# Minibinder variants against a Gossypium leucine-rich repeat protein

The target is a leucine-rich repeat-containing N-terminal plant-type domain-containing protein from Gossypium.

Target sequence: MKSYFSTSIPTFCLLSIMAITSGFTRATKSDSEWLVAEAKALIETGWWSNYTRAENHCTWPGIQCNAGTVIEIDLGGHGLNGDITPQIGALSKLQLLNLSWNSLTGELPSSLGNLTQLAVLDASYNHIHSIPLAIQRMENLVSLSLSE

Starting binder: MARPRFHLEIRFNKNPGEAMVYILDLDSDDYERYVFDFGGRLLYYESSLTDDEEEEPDHPADRSDLWSFVFAFLERHRRRA

The predicted pose of the binder on its target:
Amino acid sequence: MKSYFSTSIPTFCLLSIMAITSGFTRATKSDSEWLVAEAKALIETGWWSNYTRAENHCTWPGIQCNAGTVIEIDLGGHGLNGDITPQIGALSKLQLLNLSWNSLTGELPSSLGNLTQLAVLDASYNHIHSIPLAIQRMENLVSLSLSE
Amino acid sequence: MARPRFHLEIRFNKNPGEAMVYILDLDSDDYERYVFDFGGRLLYYESSLTDDEEEEPDHPADRSDLWSFVFAFLERHRRRA
Repeated sequence: MKSYFSTSIPTFCLLSIMAITSGFTRATKSDSEWLVAEAKALIETGWWSNYTRAENHCTWPGIQCNAGTVIEIDLGGHGLNGDITPQIGALSKLQLLNLSWNSLTGELPSSLGNLTQLAVLDASYNHIHSIPLAIQRMENLVSLSLSE
Repeated sequence: MARPRFHLEIRFNKNPGEAMVYILDLDSDDYERYVFDFGGRLLYYESSLTDDEEEEPDHPADRSDLWSFVFAFLERHRRRA
């Protein structure tokens, strides 16, 4: 791997670079990055807006975990709206996703193809109008339900 | 937002290597069911709308994304079997 050799940067330019990189990088906490990524994915859906990272996300409504890892999400009939965000694809151990009977729109995000352990995807009784081809990578899929 | 009109179920069974597609029109309660092997051959078809003059499983073009997904999925599993 090529190493970066540093250039001499004036103090005010270095301060600007440090502010950009230090404020927005994940390089400082690799174990925390995995936990942040899972919690970030759940928070970025907007489906648990009344919950914070101070609470164990495995206790949030509709979430089931195995050994602290999210394996099932069941939010059928929970008044959800808007699009499914691509960050759902960060839940790499997810086995069941039920979003039936909501008001979700748009298309299934292609990042769902990263969920190689997902067996059940139920997005029926929504307004989801497209299936991206990347979802064909879900080789463990047993059941897919949609309504449009 | 208007309520959905079609309900779709797709189920994959890797043994014996089949896919079932079920399409229900929620306004009329008319339905279709297809069963394909992973090579894409139609093994079974039924419809609430079947009559002697229209035995083919034709339905609106708004399901083109469905068939693209189903056949791409079948092709991927055939190549990996």

Every structure and every change in binding described here is a computed prediction, not a measurement.

## Variant 1

Is Pro4→Glu with Lys14→Gly an upgrade for the binder?

No, more of a sidegrade in predicted binding, so the starting design remains the parent. Both mutations lie in loops and should allow the backbone more freedom. Neither the parent nor the variant settles into a reliable position on the target, so there are no contacts to compare.

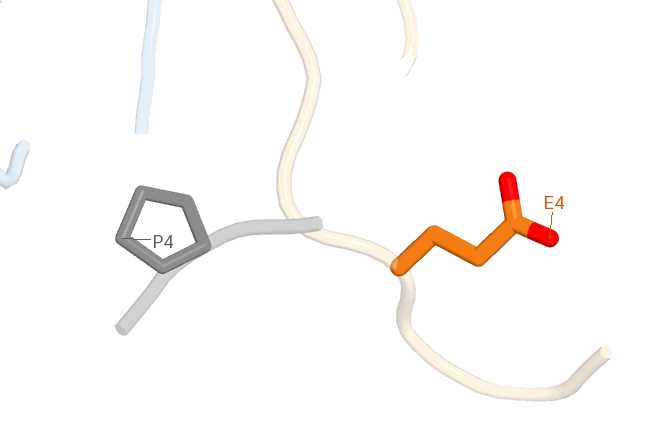
Pro4→Glu, with the parent laid onto the variant's pose and no target residue near enough to draw; close-ups show old side chains in gray, new ones in orange and target residues in blue. In every panel, a dashed line is a polar contact in that particular model; the text counts only contacts that most of the models share.

## Variant 2

Gain, loss or no change from Leu8→Phe, Arg11→Lys, Leu26→Ala and Phe69→Tyr?

A predicted loss, and the parent stays. The binder's first strand takes on an aromatic ring and a different basic residue, a loop loses bulk, and the helix gains a hydroxyl. With the docking still uncertain, no contact accounts for the drop.

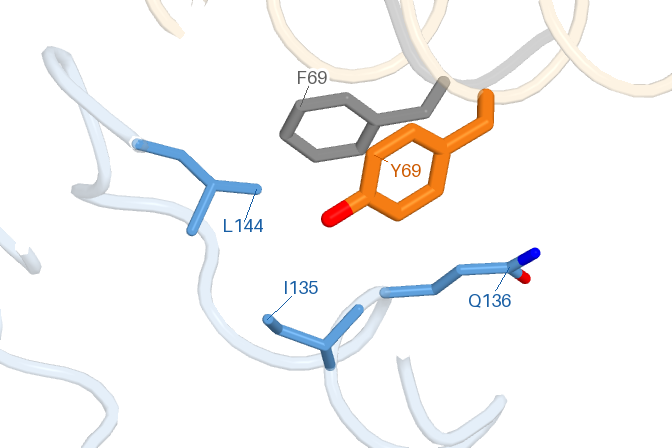
Phe69→Tyr near target Ile135, Gln136 and Leu144, with the parent laid onto the variant's pose.

## Variant 3

Where does the variant with Ile10→Met, Leu26→Met, Phe73→Trp and Arg76→Lys stand relative to the parent?

Level with it in predicted binding, so it is set aside. The methionines keep a strand site and a loop site hydrophobic, while the helix keeps an aromatic residue and a positive charge. These conservative swaps yield no dependable binding mode.

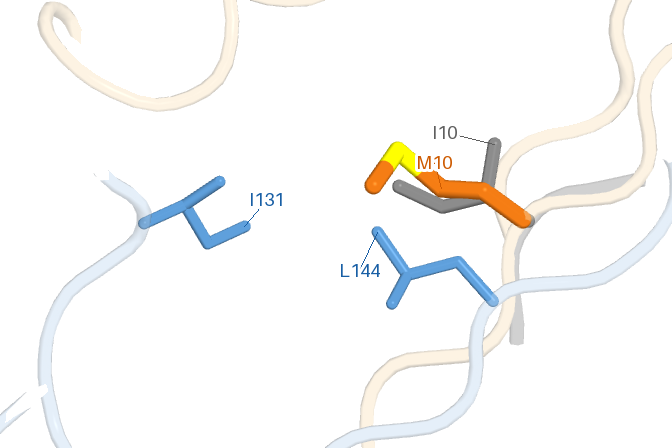
Ile10→Met near target Ile131 and Leu144.

## Variant 4

Is the combination of Ala2→Thr, Arg3→Lys, Glu9→Pro and Ser68→Val an upgrade?

No, a predicted downgrade, and it is dropped. Proline lacks the amide hydrogen that strands use for pairing, and valine is a modest helix former, so positions 9 and 68 may strain the binder's fold. This is only a guess, since neither complex is modelled with confidence.

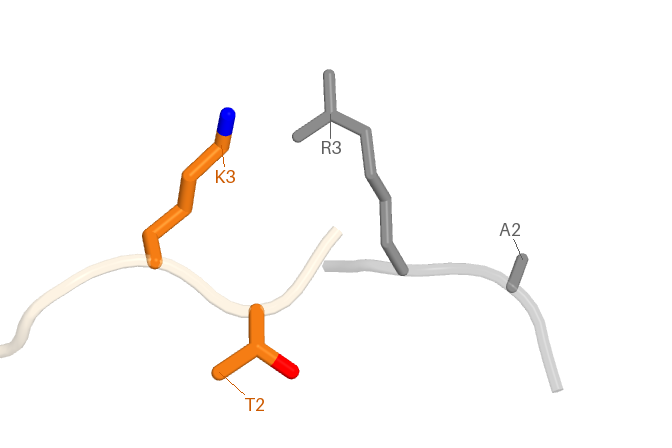
Arg3→Lys and Ala2→Thr, with the parent laid onto the variant's pose and no target residue near enough to draw.

## Variant 5

Gain, loss or no change from Phe6→Leu, Phe12→Leu, Leu26→Ile and Phe69→Leu?

Essentially no predicted change, so the parent is kept. Leucines replace aromatic rings in the first strand and the helix, and a loop leucine becomes its isomer. Every site stays hydrophobic, and the binder's placement stays unresolved.

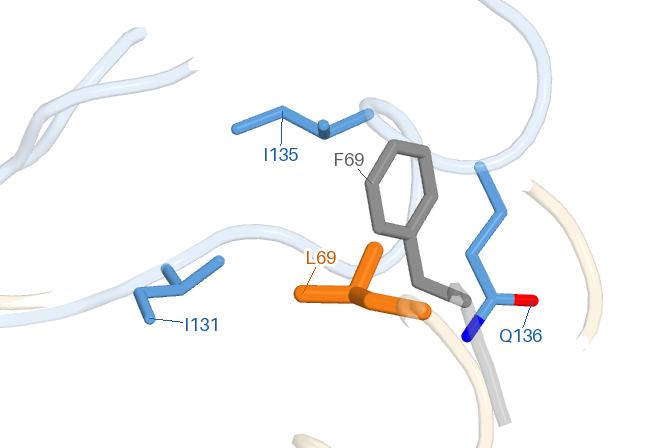
Phe69→Leu near target Ile131, Ile135 and Gln136, with the parent laid onto the variant's pose.

## Variant 6

Where do Ala2→Pro and Phe12→Leu leave the binder relative to the parent?

About level in the prediction, and neither is kept. Proline restricts the N-terminal loop, and leucine again replaces a ring in the first strand. Without a trustworthy interface, the tie says little about what binder position 12 prefers.

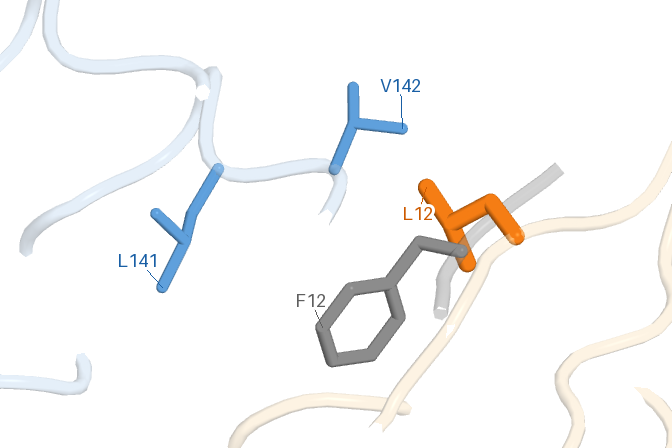
Phe12→Leu near target Leu141 and Val142, with the parent laid onto the variant's pose.

## Variant 7

Is Arg3→Gln with Arg76→Asn an upgrade?

No, a predicted sidegrade, which leaves the parent in place. Neutral amides replace positive charges in the binder's opening loop and its helix. They can still form hydrogen bonds, but no partners on the target can be assigned with confidence.

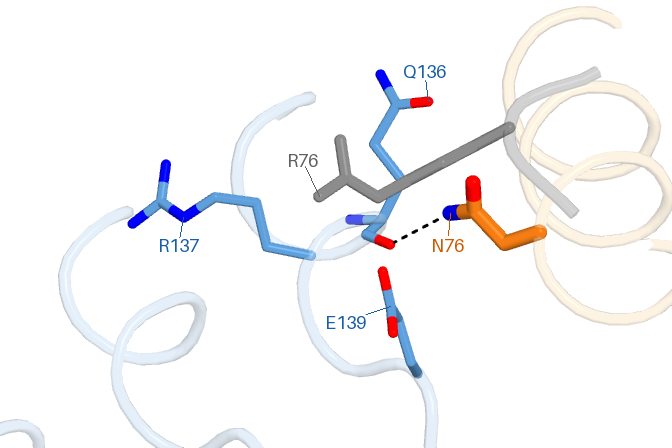
Arg76→Asn near target Gln136, Arg137 and Glu139.

## Variant 8

Gain, loss or no change from Ala2→Tyr, Pro4→Ala, His7→Asn and Ile10→Phe?

A loss in predicted binding, so the variant is discarded. The opening loop gains a ring and loses a proline. The first strand gains a bulky phenylalanine and an asparagine, generally a poor strand former. The docking remains too uncertain to explain the decline.

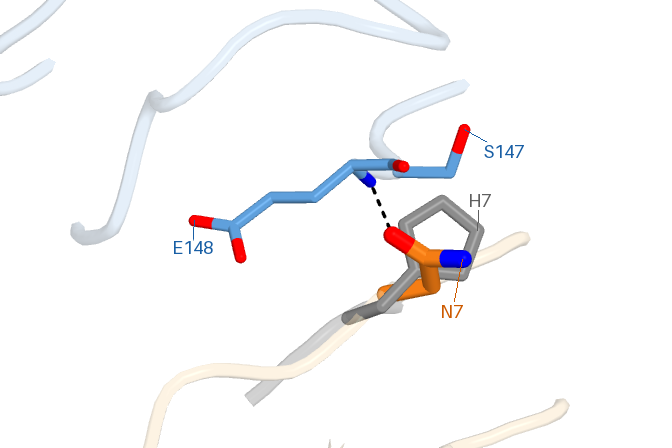
His7→Asn near target Ser147 and Glu148, with the parent laid onto the variant's pose.

## Variant 9

How does the variant with Arg3→Lys, Arg11→Asp, Lys14→Pro and Arg76→Val compare with the parent?

The two are predicted to be about level, and the parent carries on. A charge is reversed in the first strand, and positive charges vanish from the following loop and the helix. Even this shift toward negative charge brings no well-defined complex.

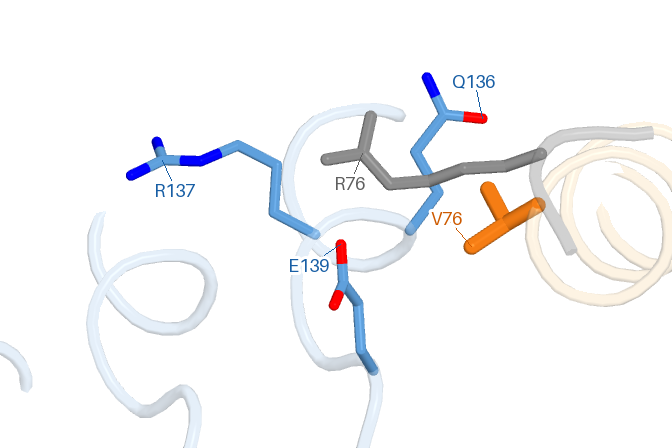
Arg76→Val near target Gln136, Arg137 and Glu139.

## Variant 10

Do Phe6→Tyr, Lys14→Arg, Leu26→Ala and Asp62→Ile add up to an upgrade?

No, the prediction is more of a sidegrade, and none is retained. The first strand gains a hydroxyl, while the loops trade one base for another, shorten a leucine and turn an acid hydrophobic. Where the binder sits is still unclear.

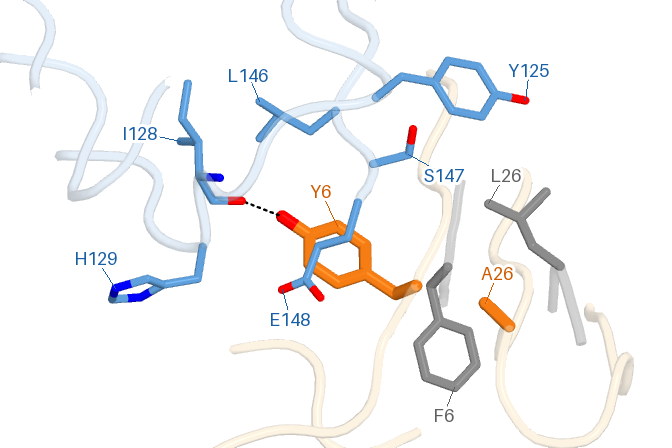
Phe6→Tyr and Leu26→Ala near target Tyr125, Ile128, His129, Leu146, Ser147 and Glu148.

## Variant 11

Gain, loss or no change from Asn13→Tyr and Asp62→Val?

A predicted gain, and this variant becomes the parent. The binder now has a credible position, with its first strand running along the target's strand at residues 143 to 147 and its helix against the preceding stretch.

The new side chains do little there directly. Tyr13, in the first strand, has no lasting target contact, and Val62, in a loop, only grazes target Glu148. Tyrosine suits a strand better than asparagine and may steady the binding edge. Removing Asp62 may also ease repulsion from Glu148, although variant 10 removed that acid amid other mutations without a gain.

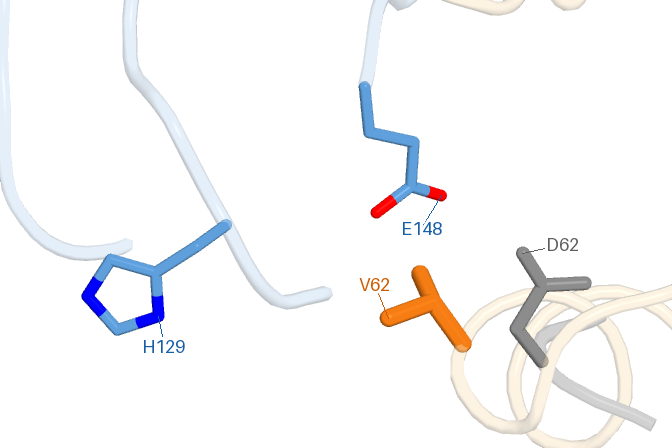
Asp62→Val near target His129 and Glu148, with the parent laid onto the variant's pose.

## Variant 12

Where does the variant with Phe6→Ala and Glu9→Arg stand relative to the parent?

Behind it in predicted binding, so the parent stays. Both sites are in the binder's first strand, where Phe6 makes a backbone hydrogen bond with target Glu148 and Glu9 brushes target Leu144 and Ser145. The variant loses that defined placement. Alanine has the same backbone groups but favors strands less, so it may loosen the pairing, though the charge reversal could equally be responsible.

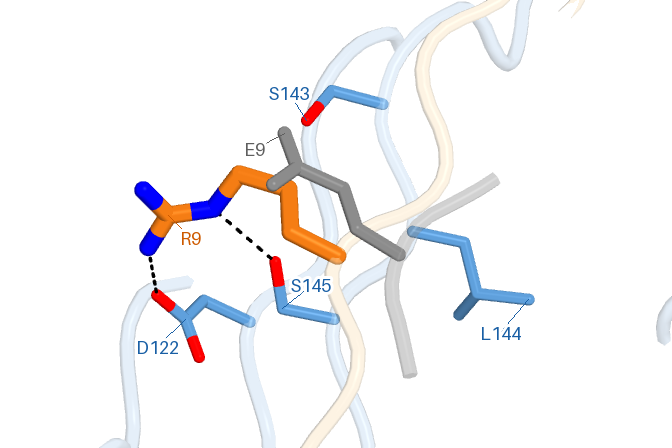
Glu9→Arg near target Asp122, Ser143, Leu144 and Ser145.

## Variant 13

Is His7→Met with Phe12→Asp an upgrade?

No, a large predicted downgrade, and it is rejected. In the parent's first strand, His7 lightly contacts target Ser124, Tyr125 and residues 145 to 147. Phe12 rests against target Leu141 and Val142 and pairs with the Val142 backbone. The variant no longer docks reliably. A charged aspartate beside those hydrophobic residues is the likelier cause, but the loss of histidine's polar ring may contribute.

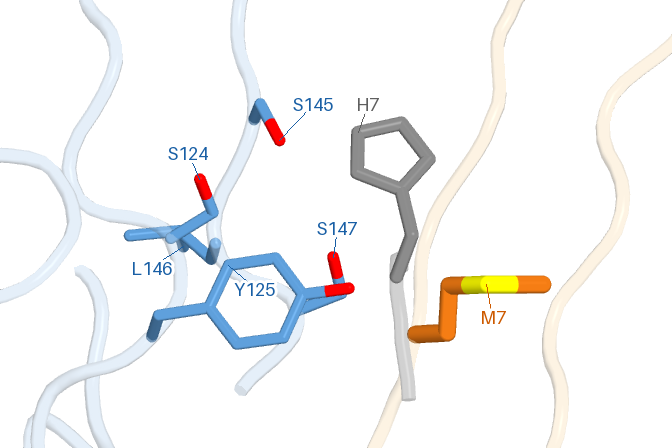
His7→Met near target Ser124, Tyr125, Ser145, Leu146 and Ser147.

## Variant 14

Gain, loss or no change from Arg5→Tyr, Arg11→Tyr, Phe73→Met and His77→Lys?

A large predicted gain, and all four pass into the new parent. In the opening loop, Tyr5 lies against target Glu148, where Arg5 made a backbone hydrogen bond. In the strand, Tyr11 covers target Ser143 as Arg11 did.

In the helix, Phe73 leaned on target Glu139 and Leu141, whereas Met73 meets Gln136. His77 touched Glu139 and bonded to its backbone, while Lys77 hydrogen-bonds to the backbones of both Glu139 and Leu141. Binder Arg76 also comes to rest on target Arg137. Flexible methionine may let the helix seat better, and lysine's amine suits exposed loop carbonyls, but no single mutation can be credited.

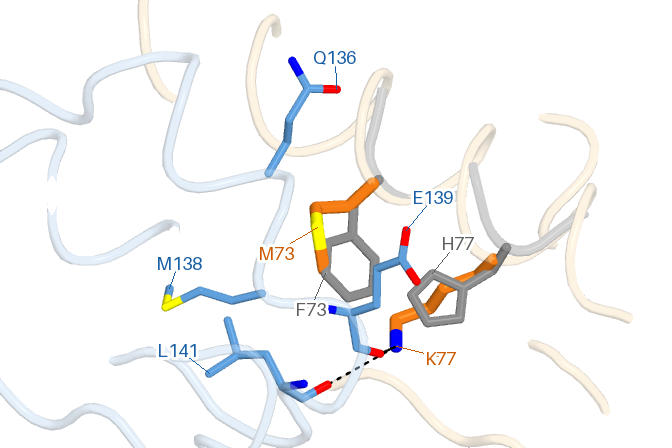
Phe73→Met and His77→Lys near target Gln136, Met138, Glu139 and Leu141.

## Variant 15

Where do Phe6→Tyr, Leu8→Gln, Tyr11→Val and Asp65→Ser put the binder relative to the parent?

Far behind in the prediction, and none is carried forward. The parent's strand pairs with the target backbone through Phe6 at Glu148 and Leu8 at Leu146. Leu8 also nestles against the Leu146 side chain, Tyr11 covers target Ser143, and Asp65 in the helix hydrogen-bonds to target Ser130. The variant has no dependable docking. Polar glutamine plausibly spoils the leucine pairing, while the shorter valine and serine may fail to reach their partners.

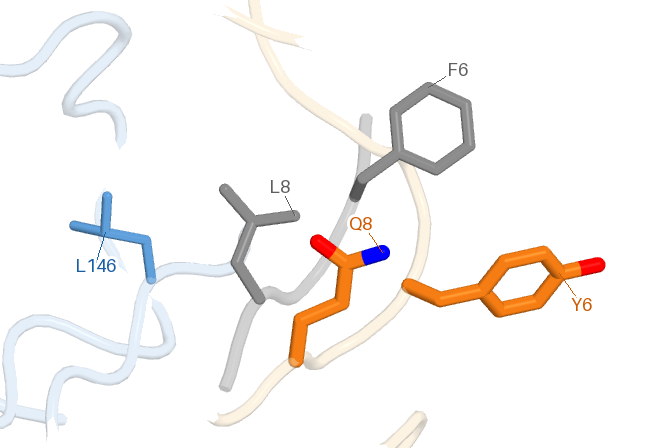
Leu8→Gln and Phe6→Tyr, shown with target Leu146.

## Variant 16

Is the set of Tyr5→Met, Glu9→Gln, Ile10→Val and Ala72→Asp an upgrade?

No, a steep downgrade in predicted binding, so the parent stands. Met5 and Gln9 keep their predecessors' contacts. Val10 keeps its backbone bond to target Leu144 but loses isoleucine's side-chain packing there. In the helix, Asp72 puts a charge against target Gln136, where alanine sat.

Binder Phe6 gains contact with target Ser147 and Glu148, but binder Leu8, Phe12 and Arg76 lose their packing against Leu146, Leu141 and Arg137, respectively. The pattern suggests that backbone pairing is not enough without snug hydrophobic side chains.

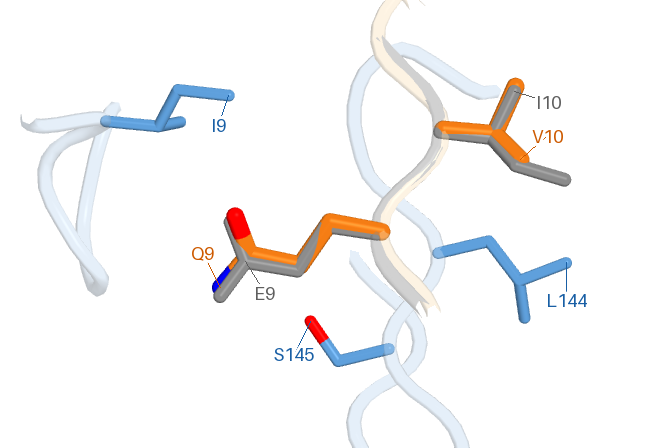
Ile10→Val and Glu9→Gln near target Ile9, Leu144 and Ser145, with the parent laid onto the variant's pose.

## Variant 17

Gain, loss or no change from Tyr5→Pro, Phe6→Arg, Leu43→Val and His59→Ala?

A predicted gain, making this the new parent. Arg6 preserves the backbone hydrogen bond to target Glu148 and adds a salt bridge that phenylalanine cannot form. Pro5 only skims Glu148, giving up tyrosine's packing, and binder Met73 gains contact with target Leu141. Position 43, in the fourth strand, and position 59, in a loop, have no persistent target contact before or after. The charge pair is the most plausible benefit, though it is not tested alone.

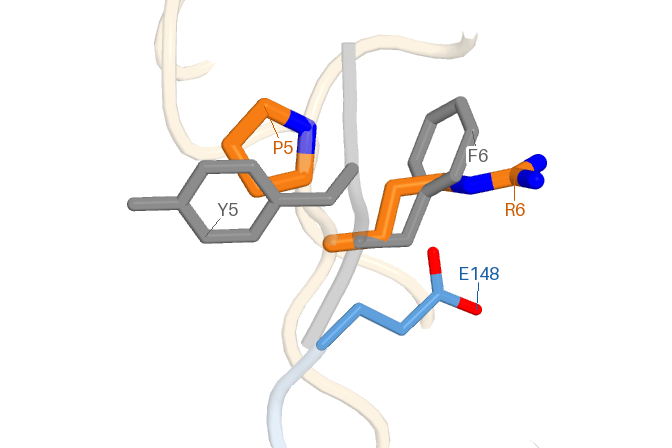
Phe6→Arg and Tyr5→Pro near target Glu148, with the parent laid onto the variant's pose.

## Variant 18

Where does the variant with Met20→Glu and Leu66→Phe stand relative to the parent?

Far behind in predicted binding, and it is dropped. In the helix, Phe66 presses on target Ile131, which leucine only brushed, but binder Arg76 loses a hydrogen bond to target Gln136. Position 20, in the second strand, stays off the interface. The larger ring may displace the helix, or the new charge may disturb the binder's fold, and the contacts cannot distinguish the two.

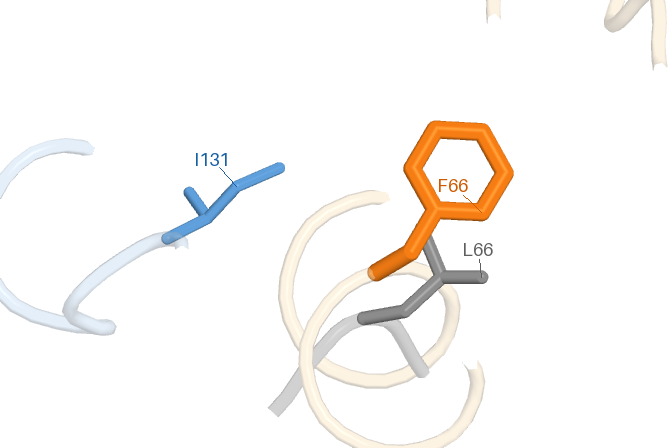
Leu66→Phe beside target Ile131.

## Variant 19

Do Pro5→Arg, Glu9→His, Arg33→Val and Asp65→Gln make an upgrade?

No, a large predicted downgrade, so the parent is retained. Arg5 grazes target Glu148 as proline did, and position 33, in the third strand, remains out of contact. His9 turns a light touch into a hydrogen bond with target Ser145, and binder Tyr11 gains packing on target Val142. However, Gln65 loses the bond that Asp65 makes in this parent to the backbone of target Ile131. A short carboxylate is a good acceptor for a backbone amide, so its removal may release that end of the helix.

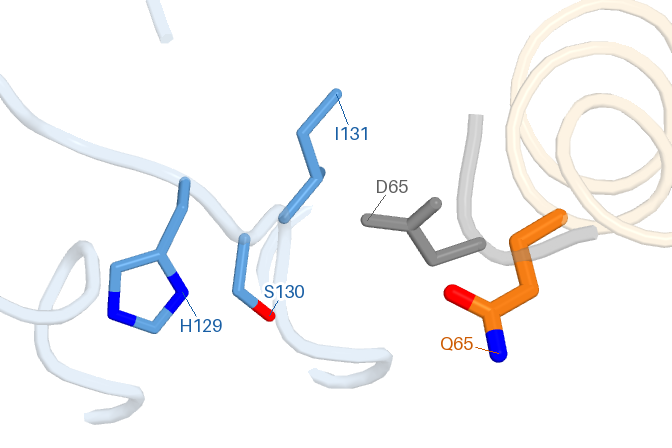
Asp65→Gln near target His129, Ser130 and Ile131.

## What this target wants from a binder

The best design is variant 17, which combines the mutations of variants 11, 14 and 17, with proline superseding tyrosine at position 5. It is predicted to bind far better than the start, through a confidently modelled interface.

Final binder: MARPPRHLEIYFYKNPGEAMVYILDLDSDDYERYVFDFGGRLVYYESSLTDDEEEEPDAPAVRSDLWSFVFAMLERKRRRA

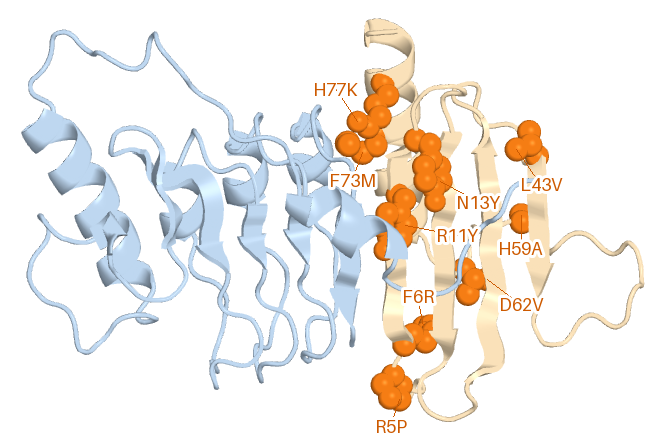
The whole final complex, with the target in pale blue, the binder in pale orange and side chains that differ from the start as orange spheres.

The predictions favor a binder strand that pairs with the target's backbone: Arg6 with Glu148, Leu8 with Leu146, Ile10 with Leu144 and Phe12 with Val142. Binder positions 8, 10 and 12 suit hydrophobic side chains large enough to reach the target's leucines, and position 6 suits a positive charge for Glu148. Between them, binder His7 hydrogen-bonds to target Ser147 and binder Tyr11 covers Ser143.

The binder's helix supplies the other half. Asp65 bonds to the target's Ile131 backbone, Phe69 fits among target Ile131, Ile135, Gln136 and Leu144, and small Ala72 and flexible Met73 meet target Gln136, with Met73 also reaching Leu141. Long basic side chains suit the helix's far end. Binder Arg76, Lys77 and Arg80 hydrogen-bond to the target backbone between Gln136 and Leu141, and Arg76 forms a salt bridge with Glu139.

The predictions disfavor polar residues at binder positions 8 and 12, a shorter side chain at 10, extra bulk at 66, an acid at 72 and the replacement of Asp65. Each of these comes bundled with other mutations, so these cautions are inferences. An added contact does not by itself make a better design, since several variants gain one and still fall far behind in predicted binding.